A binder for a β-sheet surface that mixes hydrophobic and charged side chains has to cover the oily patches without stranding polar groups away from water. The DUF397 domain-containing protein from Pseudoclavibacter presents such a site, bordered by loops.

The target sequence, possibly one domain of the protein, is: MSLLEIPRPSAPQSAVEATPRRLRWLSPANGLWVAMRETPTGDDFAGFVELVQGEFRAHDGQGTFLGAFESRESGRDAIEGAAR

The starting design is a 94-residue helical minibinder: DLKIIKAVKNFLENQKEKLKKLKKKDKKKIDKKEKNEFLYVLKAPYRIVVAATGSPDLKEELKKISEEEDEEFSIDDILSIVESFSKKIDKLLQ

Modelled complex:
Amino acid sequence: MSLLEIPRPSAPQSAVEATPRRLRWLSPANGLWVAMRETPTGDDFAGFVELVQGEFRAHDGQGTFLGAFESRESGRDAIEGAAR
Amino acid sequence: DLKIIKAVKNFLENQKEKLKKLKKKDKKKIDKKEKNEFLYVLKAPYRIVVAATGSPDLKEELKKISEEEDEEFSIDDILSIVESFSKKIDKLLQ
């Protein structure tokens, strides 16, 4: 059985120049959420959010700190914006 | 899932390149704050792979990284950790 059965969050998309990108989110540990970027050739690591001392800390797929947020959704939004 | 493990491998290669660039700036050591940030960022990929595989070797490495308290840390020390992780990932991909 796989930890990959978690449904993806909704991700409204505009039709623009770029290929649409959807992130798959999974939670391999309590308080940790990981984004995988779906590409035509496979999945890439797109970042993660971790709950630490009441803050949702987000890092992108290159390991760059994006900020500490007051909600999981704000951290997720930052990662989805950076995954461009 | 092999896709997740391969994605972690790519992340580790990117971290190696970041560290090599930092080393070329004549920075022989990183301060404790920078060290802790690099190690903190590495913990998520460890947790991902441990959850996917149950690897006892990676679980033990994650524990060691979490307990690291050295005040002086070289870029080569961090590269060694990343390379050890990458080699264990390669074994899992076989």
């Amino acid at each position: 059985m796989s930890l990959l059965e978690i449904p993806r969050p909704s991700a409204p998309q505009s039709a623009v120049e770029a290929t649409p990108r959807r992130l798959r989110w999974l939670s391999p540990a309590n308080g940790l959420w990981v984004a995988m970027r779906e590409t035509p050739t496979g999945d890439d690591f797109a970042g993660f959010v971790e709950l630490v001392q009441g803050e949702f800390r987000a890092h992108d797929g290159q390991g760059t700190f994006l900020g500490a947020f007051e909600s999981r959704e704000s951290g997720r939004d930052a990662i989805e914006g950076a995954a461009r | 899932d092999l896709k997740i493990i391969k994605a972690v491998k790519n992340f580790l290669e990117n971290q190696k390149e970041k560290l090599k660039k930092l080393k070329k700036k004549d920075k022989k050591k990183i301060d404790k704050k920078e060290k802790n940030e690099f190690l903190y960022v590495l913990k998520a990929p460890y947790r991902i792979v441990v959850a996917a595989t149950g690897s006892p070797d990676l679980k033990e490495e994650l524990k060691k990284i979490s307990e690291e308290e050295d005040e002086e840390f070289s870029i080569d020390d961090i590269l060694s950790i990343v390379e050890s992780f990458s080699k264990k990932i390669d074994k899992l991909l076989q």

All structures and binding outcomes here are computed estimates, and none has been measured.

Two binder helices form the interface. On helix 1, Ile4, Ala7 and Phe11 lie across target Leu26, Met36 and Phe45, while Gln15 and Lys18 hydrogen-bond to the backbone of target Gln62. Helix 2 runs from target His59, past Glu50 and Phe48, to Pro28. This design is the current lead until a candidate surpasses it.

The first candidate is Ala44→Val, on helix 2, where the alanine methyl rests against target Leu32 and Phe48. Predicted affinity rises sharply, and this becomes the current lead. Valine keeps both partners, although binder Ala7 loses contact with target Phe45. The two added carbons probably fill spare room in a hydrophobic hollow.

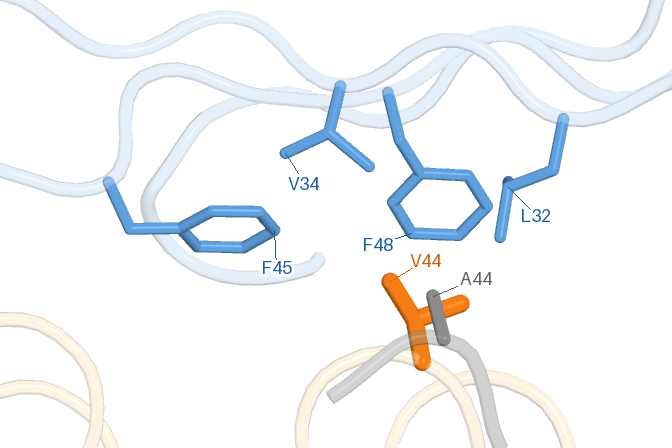
Ala44→Val, with the old side chain gray, the new one orange, and target Leu32, Val34, Phe45 and Phe48 blue. Each close-up shows one of several predicted models, with close polar atoms joined by dashes; only those that persist from model to model count as bonds in the text.

In Arg47→Lys/Ser66→Lys, the helix 2 arginine forms a salt bridge with target Glu50, while the helix 3 serine has no steady partner on the target. Predicted affinity is essentially unchanged, and the current lead stays. Lys47 preserves the bridge and leans on target Leu32, suggesting that either positive side chain can serve.

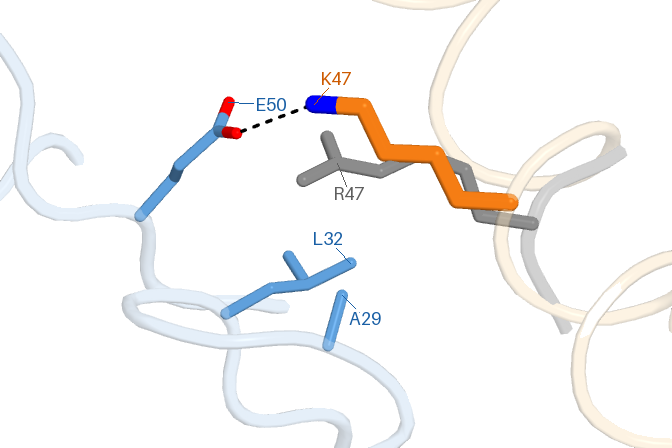
Arg47→Lys beside target Ala29, Leu32 and Glu50.

Phe11→Tyr/Arg47→Asp/Ala51→Met alters residues that meet target Phe45, Glu50 and Pro28, respectively. The predicted loss is large, and no reliable bound arrangement emerges. Aspartate may repel Glu50, or the added hydroxyl and longer methionine may crowd the surface, but these effects cannot be separated.

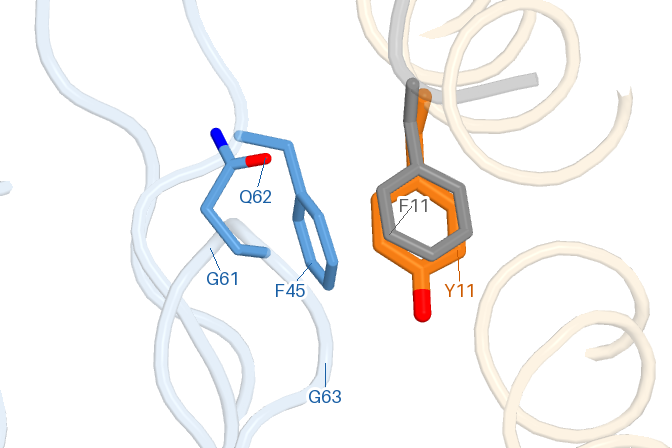
Phe11→Tyr with target Phe45, Gly61, Gln62 and Gly63.

Next comes Ile4→Arg/Gln15→His/Tyr40→Gly. Ile4 touches target Leu26, and Gln15 bonds to the target's Gln62 backbone. Tyr40, on helix 2, lies against target Phe48, Glu50 and His59 and hydrogen-bonds to that glutamate. Predicted affinity falls steeply, leaving the binder's placement uncertain. Removing the ring plausibly costs both packing and a hydrogen bond, though the helix 1 changes may also contribute.

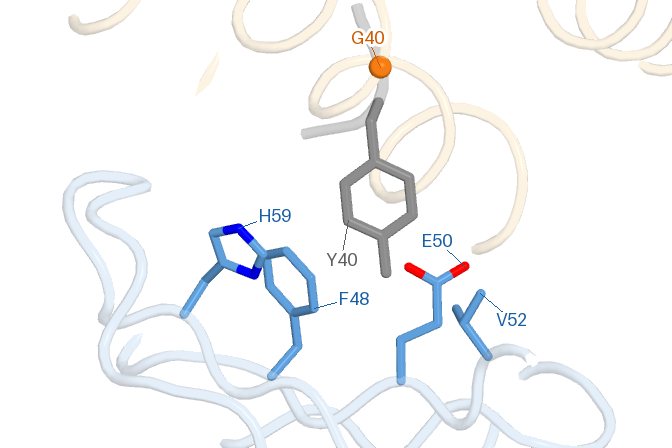
Tyr40→Gly with target Phe48, Glu50, Val52 and His59.

Lys3→Met/Ile4→Pro/Tyr40→Trp changes the same isoleucine and tyrosine, plus a helix 1 lysine that rests on target Asp43. The combination is predicted to diminish binding and is dropped. Met3 reaches target Met36, which Pro4 only grazes. Trp40 still bonds to target Glu50 but lies against Val52 and Arg57 instead of Phe48 and His59. That shift could be costly, as could proline's lack of contact with target Leu26.

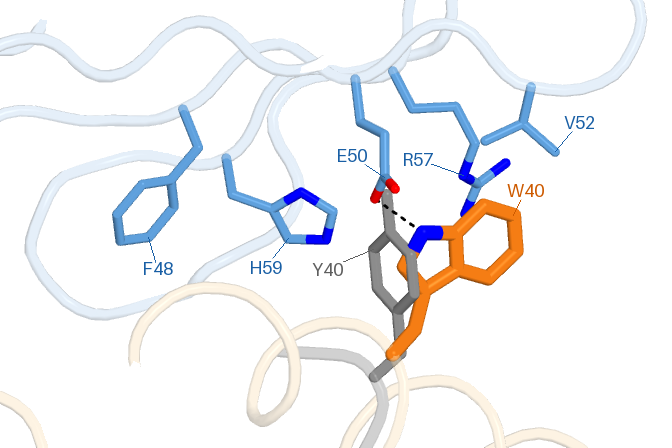
Tyr40→Trp among target Phe48, Glu50, Val52, Arg57 and His59.

Ile4→Val removes one carbon from the side chain that meets target Leu26. The result is a predicted gain, and the change is carried forward. Val4 only brushes target Leu26 and Met36, so the contacts do not explain the improvement.

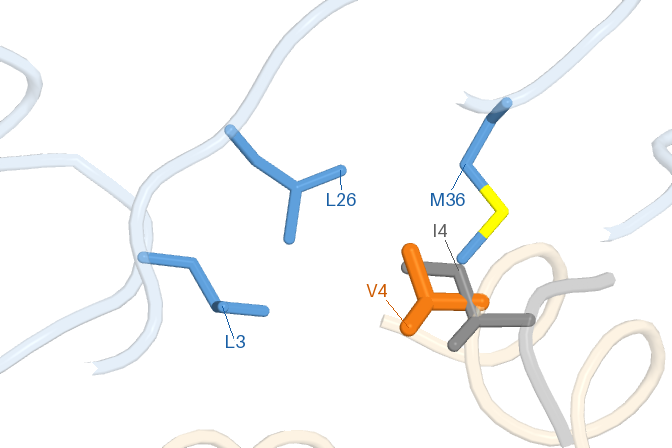
Ile4→Val near target Leu3, Leu26 and Met36.

Glu37→Arg reverses a charge on helix 2, where glutamate lightly touches target His59 and Phe65. Predicted affinity falls. Arginine just reaches target Gly63, while binder Val41 loses target His59 and binder Ile48 loses target Phe45. A long cation may suit the histidine's surroundings less well and displace the helix.

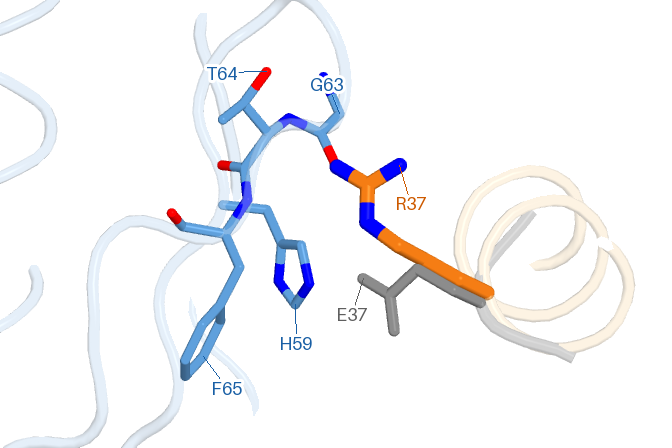
Glu37→Arg with target His59, Gly63, Thr64 and Phe65.

Gln15→Leu/Glu37→Gln neutralizes that glutamate and replaces a glutamine that, in the current lead, only skims target Gln62. A large predicted loss follows. Leu15 has no lasting target contact, Gln37 grazes target His59 and Gly63, and binder Val41 parts from target Phe48 and His59. Leucine's side chain cannot hydrogen-bond and glutamine has no charge, so one or both original residues may help position the binder.

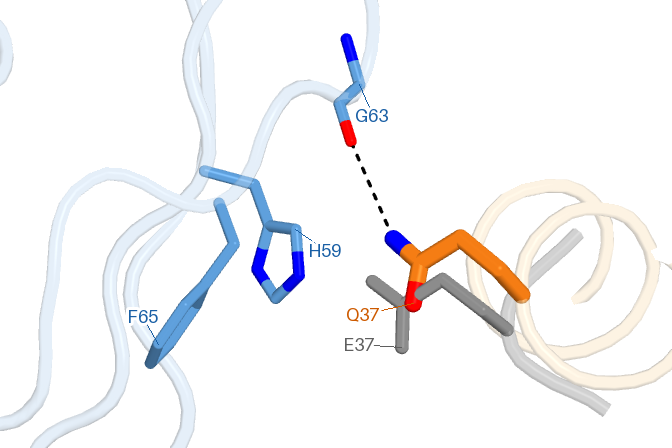
Glu37→Gln with target His59, Gly63 and Phe65.

Ala52→Leu/Glu67→Ala/Lys87→Glu affects helices 2, 3 and 4, at positions without steady target contact. The set is predicted to boost binding, and all three changes enter the current lead. The new residues make no steady contact either, but the interface shifts. Helix 1 gains contact with target Met36, Gly61 and Gln62, while helix 2 gives up packing against Leu32 and some against Phe45. An indirect effect on the binder's seating is possible, with no single change identifiable as the cause.

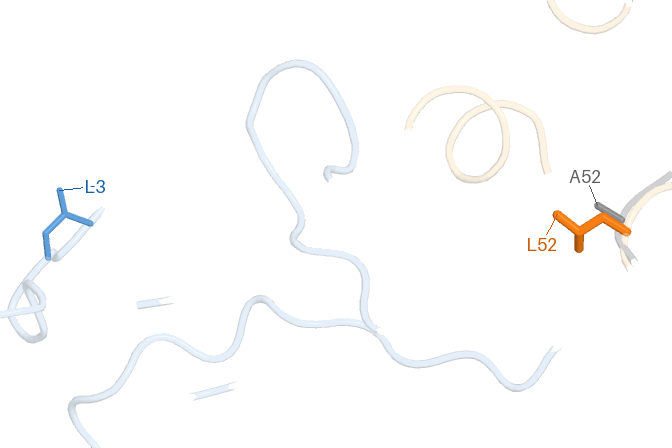
Ala52→Leu and target Leu3.

In Val8→Ile/Leu79→Ile/Val82→Ala, the helix 1 valine brushes target Met36, and the two helix 4 residues lie outside the interface. Predicted affinity falls. None of the replacements holds a target contact, and binder Val44 loses target Phe45 while binder Ile48 gains target Pro28. Altered packing within the binder may be responsible.

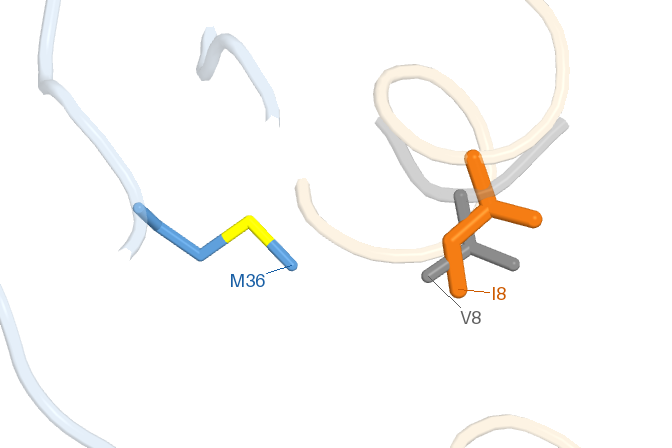
Val8→Ile and target Met36.

Asp1→Ser/Lys3→Asn changes the binder's amino terminus, where Asp1 has no regular target partner and Lys3 now only grazes target Asp43. Predicted affinity rises, and both changes are kept. Ser1 remains unengaged, but Asn3 settles against Asp43. Helix 2 recovers its packing with target Leu32 and Phe45, while binder Phe11 lets go of target Gln62. The shorter amide may fit this edge better despite giving up a complementary charge, although the serine could share the credit.

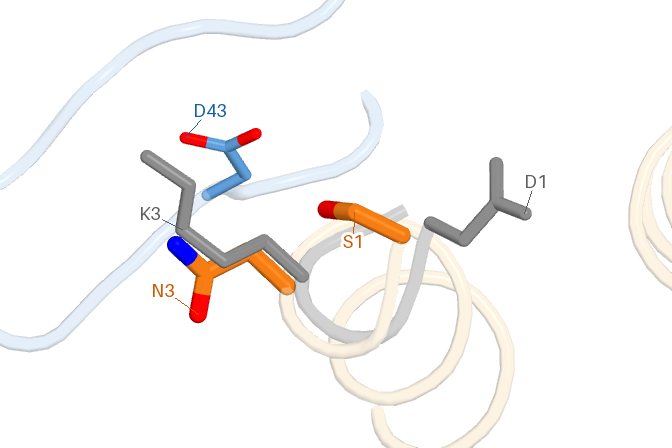
Lys3→Asn and Asp1→Ser with target Asp43.

Gln15→Leu/Val44→Leu replaces the glutamine bonded to the target's Gln62 backbone and enlarges the valine nestled among target Leu32, Phe45 and Phe48. Predicted affinity falls sharply, with no dependable model of the complex. Leucine may overfill the hollow at position 44. However, Gln15→Leu also appears in an earlier large loss, so that size limit remains tentative.

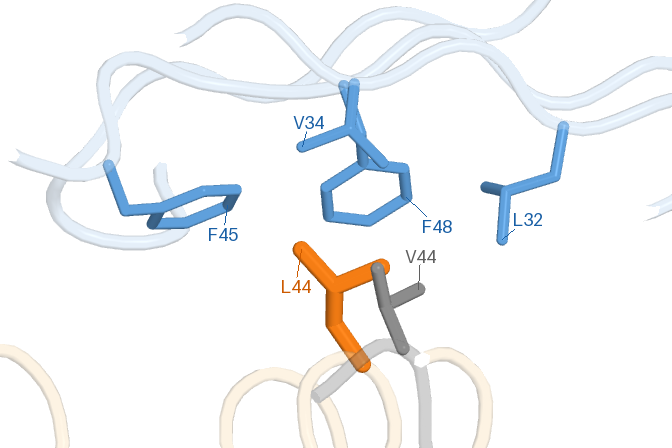
Val44→Leu among target Leu32, Val34, Phe45 and Phe48.

Ala7→Phe/Phe11→Val/Tyr40→His redistributes aromatic bulk. Ala7 sits against target Met36, Asp43 and Asp44, Phe11 against target Phe45, and Tyr40 against target Phe48, Glu50 and His59. The candidate is predicted to diminish binding greatly and cannot be placed with confidence. A ring may not fit at position 7, and the smaller residues at 11 and 40 may leave gaps.

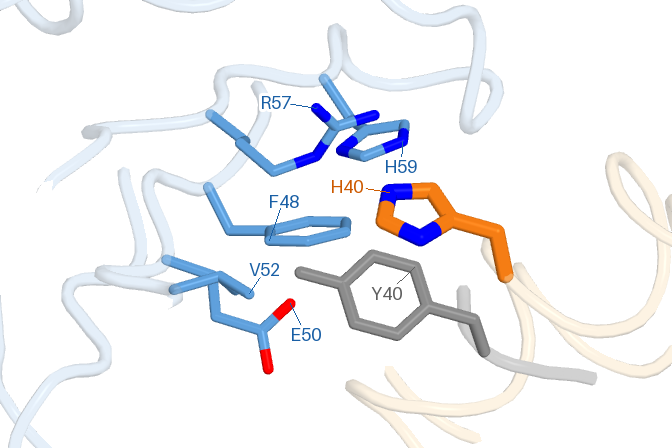
Tyr40→His with target Phe48, Glu50, Val52, Arg57 and His59.

Lys63→Glu reverses a charge on helix 3, at a residue with no steady target contact. Predicted affinity holds about level, and the lysine stays. Glutamate finds no partner either, and is probably too distant for its charge to matter.

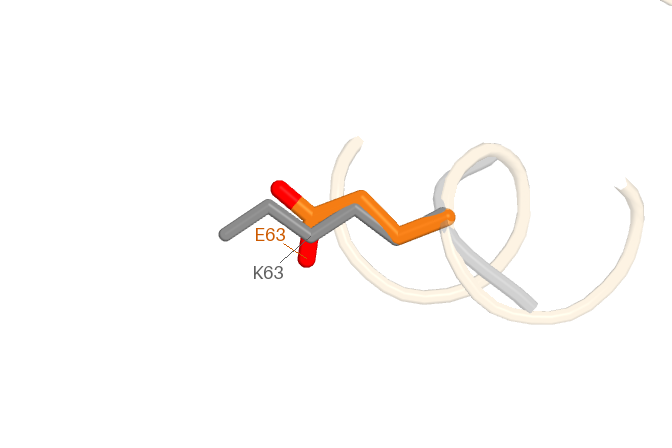
Lys63→Glu, with no target residue close enough to show.

Val8→Ile/Arg47→Lys/Ser66→Lys recombines earlier changes. Of the old residues, only Arg47 engages the target, at Leu32 and Glu50. The outcome is a predicted loss. Lys47 keeps both interactions, Lys66 makes none, and Ile8 brushes target Phe45. Meanwhile, binder Val44 and Ile48 lose that phenylalanine, and binder Ala7 loses target Met36. Because the two lysines together are neutral in an earlier lead, suspicion falls on Ile8, whose extra carbon may disturb the neighboring packing.

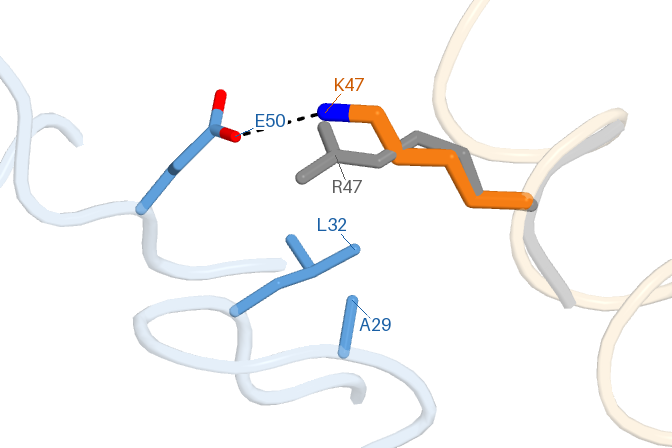
Arg47→Lys with target Ala29, Leu32 and Glu50.

Glu68→Arg changes a binder loop residue that makes no lasting contact with the target. Predicted binding is about the same, so the change is not adopted. Arginine also stays unengaged, consistent with a position that faces solvent.

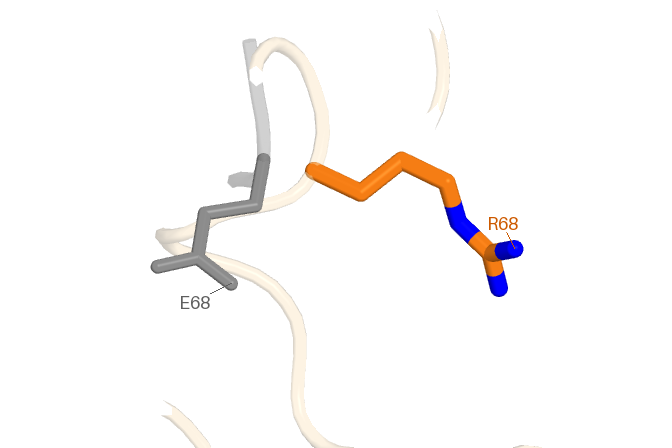
Glu68→Arg, with no target residue near enough to draw.

Phe11→Glu exchanges the helix 1 ring that lies against target Phe45 for a carboxylate. The predicted loss is large, and the bound arrangement becomes uncertain. As a lone change, it ties the effect to position 11. Glutamate probably both removes aromatic packing and puts a charge against a hydrophobic surface.

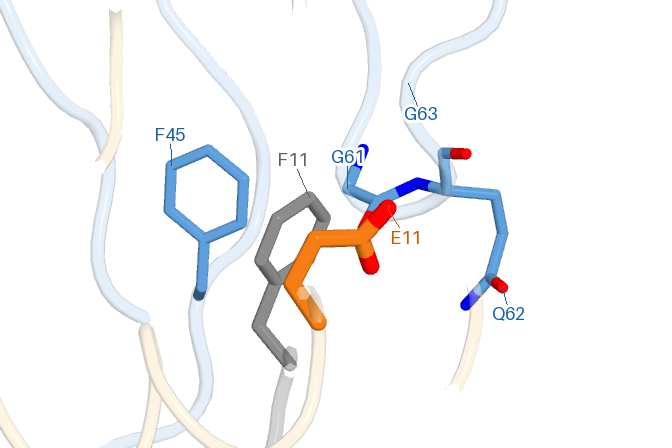
Phe11→Glu with target Phe45, Gly61, Gln62 and Gly63.

The best design overall carries Asp1→Ser/Lys3→Asn/Ile4→Val/Ala44→Val/Ala52→Leu/Glu67→Ala/Lys87→Glu. It shows a large predicted gain over the start, with a confidently modelled interface.

Its sequence is: SLNVIKAVKNFLENQKEKLKKLKKKDKKKIDKKEKNEFLYVLKVPYRIVVALTGSPDLKEELKKISAEEDEEFSIDDILSIVESFSEKIDKLLQ

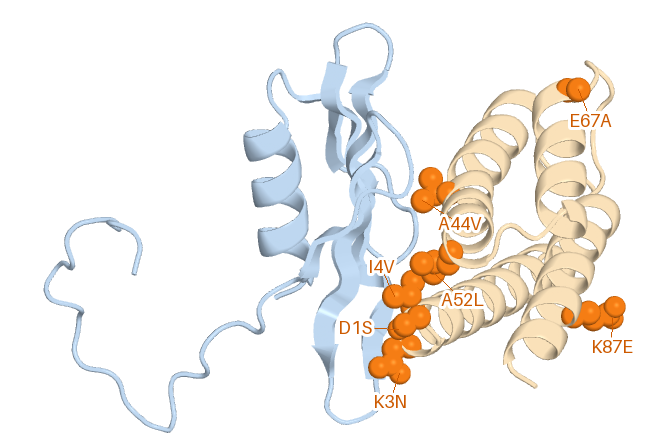
The final complex, with the target pale blue, the binder pale orange, and side chains that differ from the start as orange spheres.

The predictions favor a binder that covers target Leu32, Phe45 and Phe48 with closely fitted hydrophobic side chains. The clearest evidence is for valine at binder position 44 and for phenylalanine over an acid at 11, with Val41 and Ile48 extending the patch. Compact residues at 4, 7 and 8 appear to suit the region around target Leu26 and Met36.

Around this center, the favored design matches the target's polar groups. Binder Tyr40 and a positive residue at 47 engage target Glu50, and binder Glu37 bonds to target His59. Binder Gln15 and Lys18 donate hydrogen bonds to the target's Gln62 backbone, while Asn3 meets target Asp43.

The predictions argue against glutamate at binder position 11, arginine at 37 and probably isoleucine at 8. Less certainly, because they occur only in combinations, they disfavor leucine at 15 or 44, an acid at 47, a ring at 7 and replacement of Tyr40. Charge reversals at 63 and 68, away from the interface, make little predicted difference.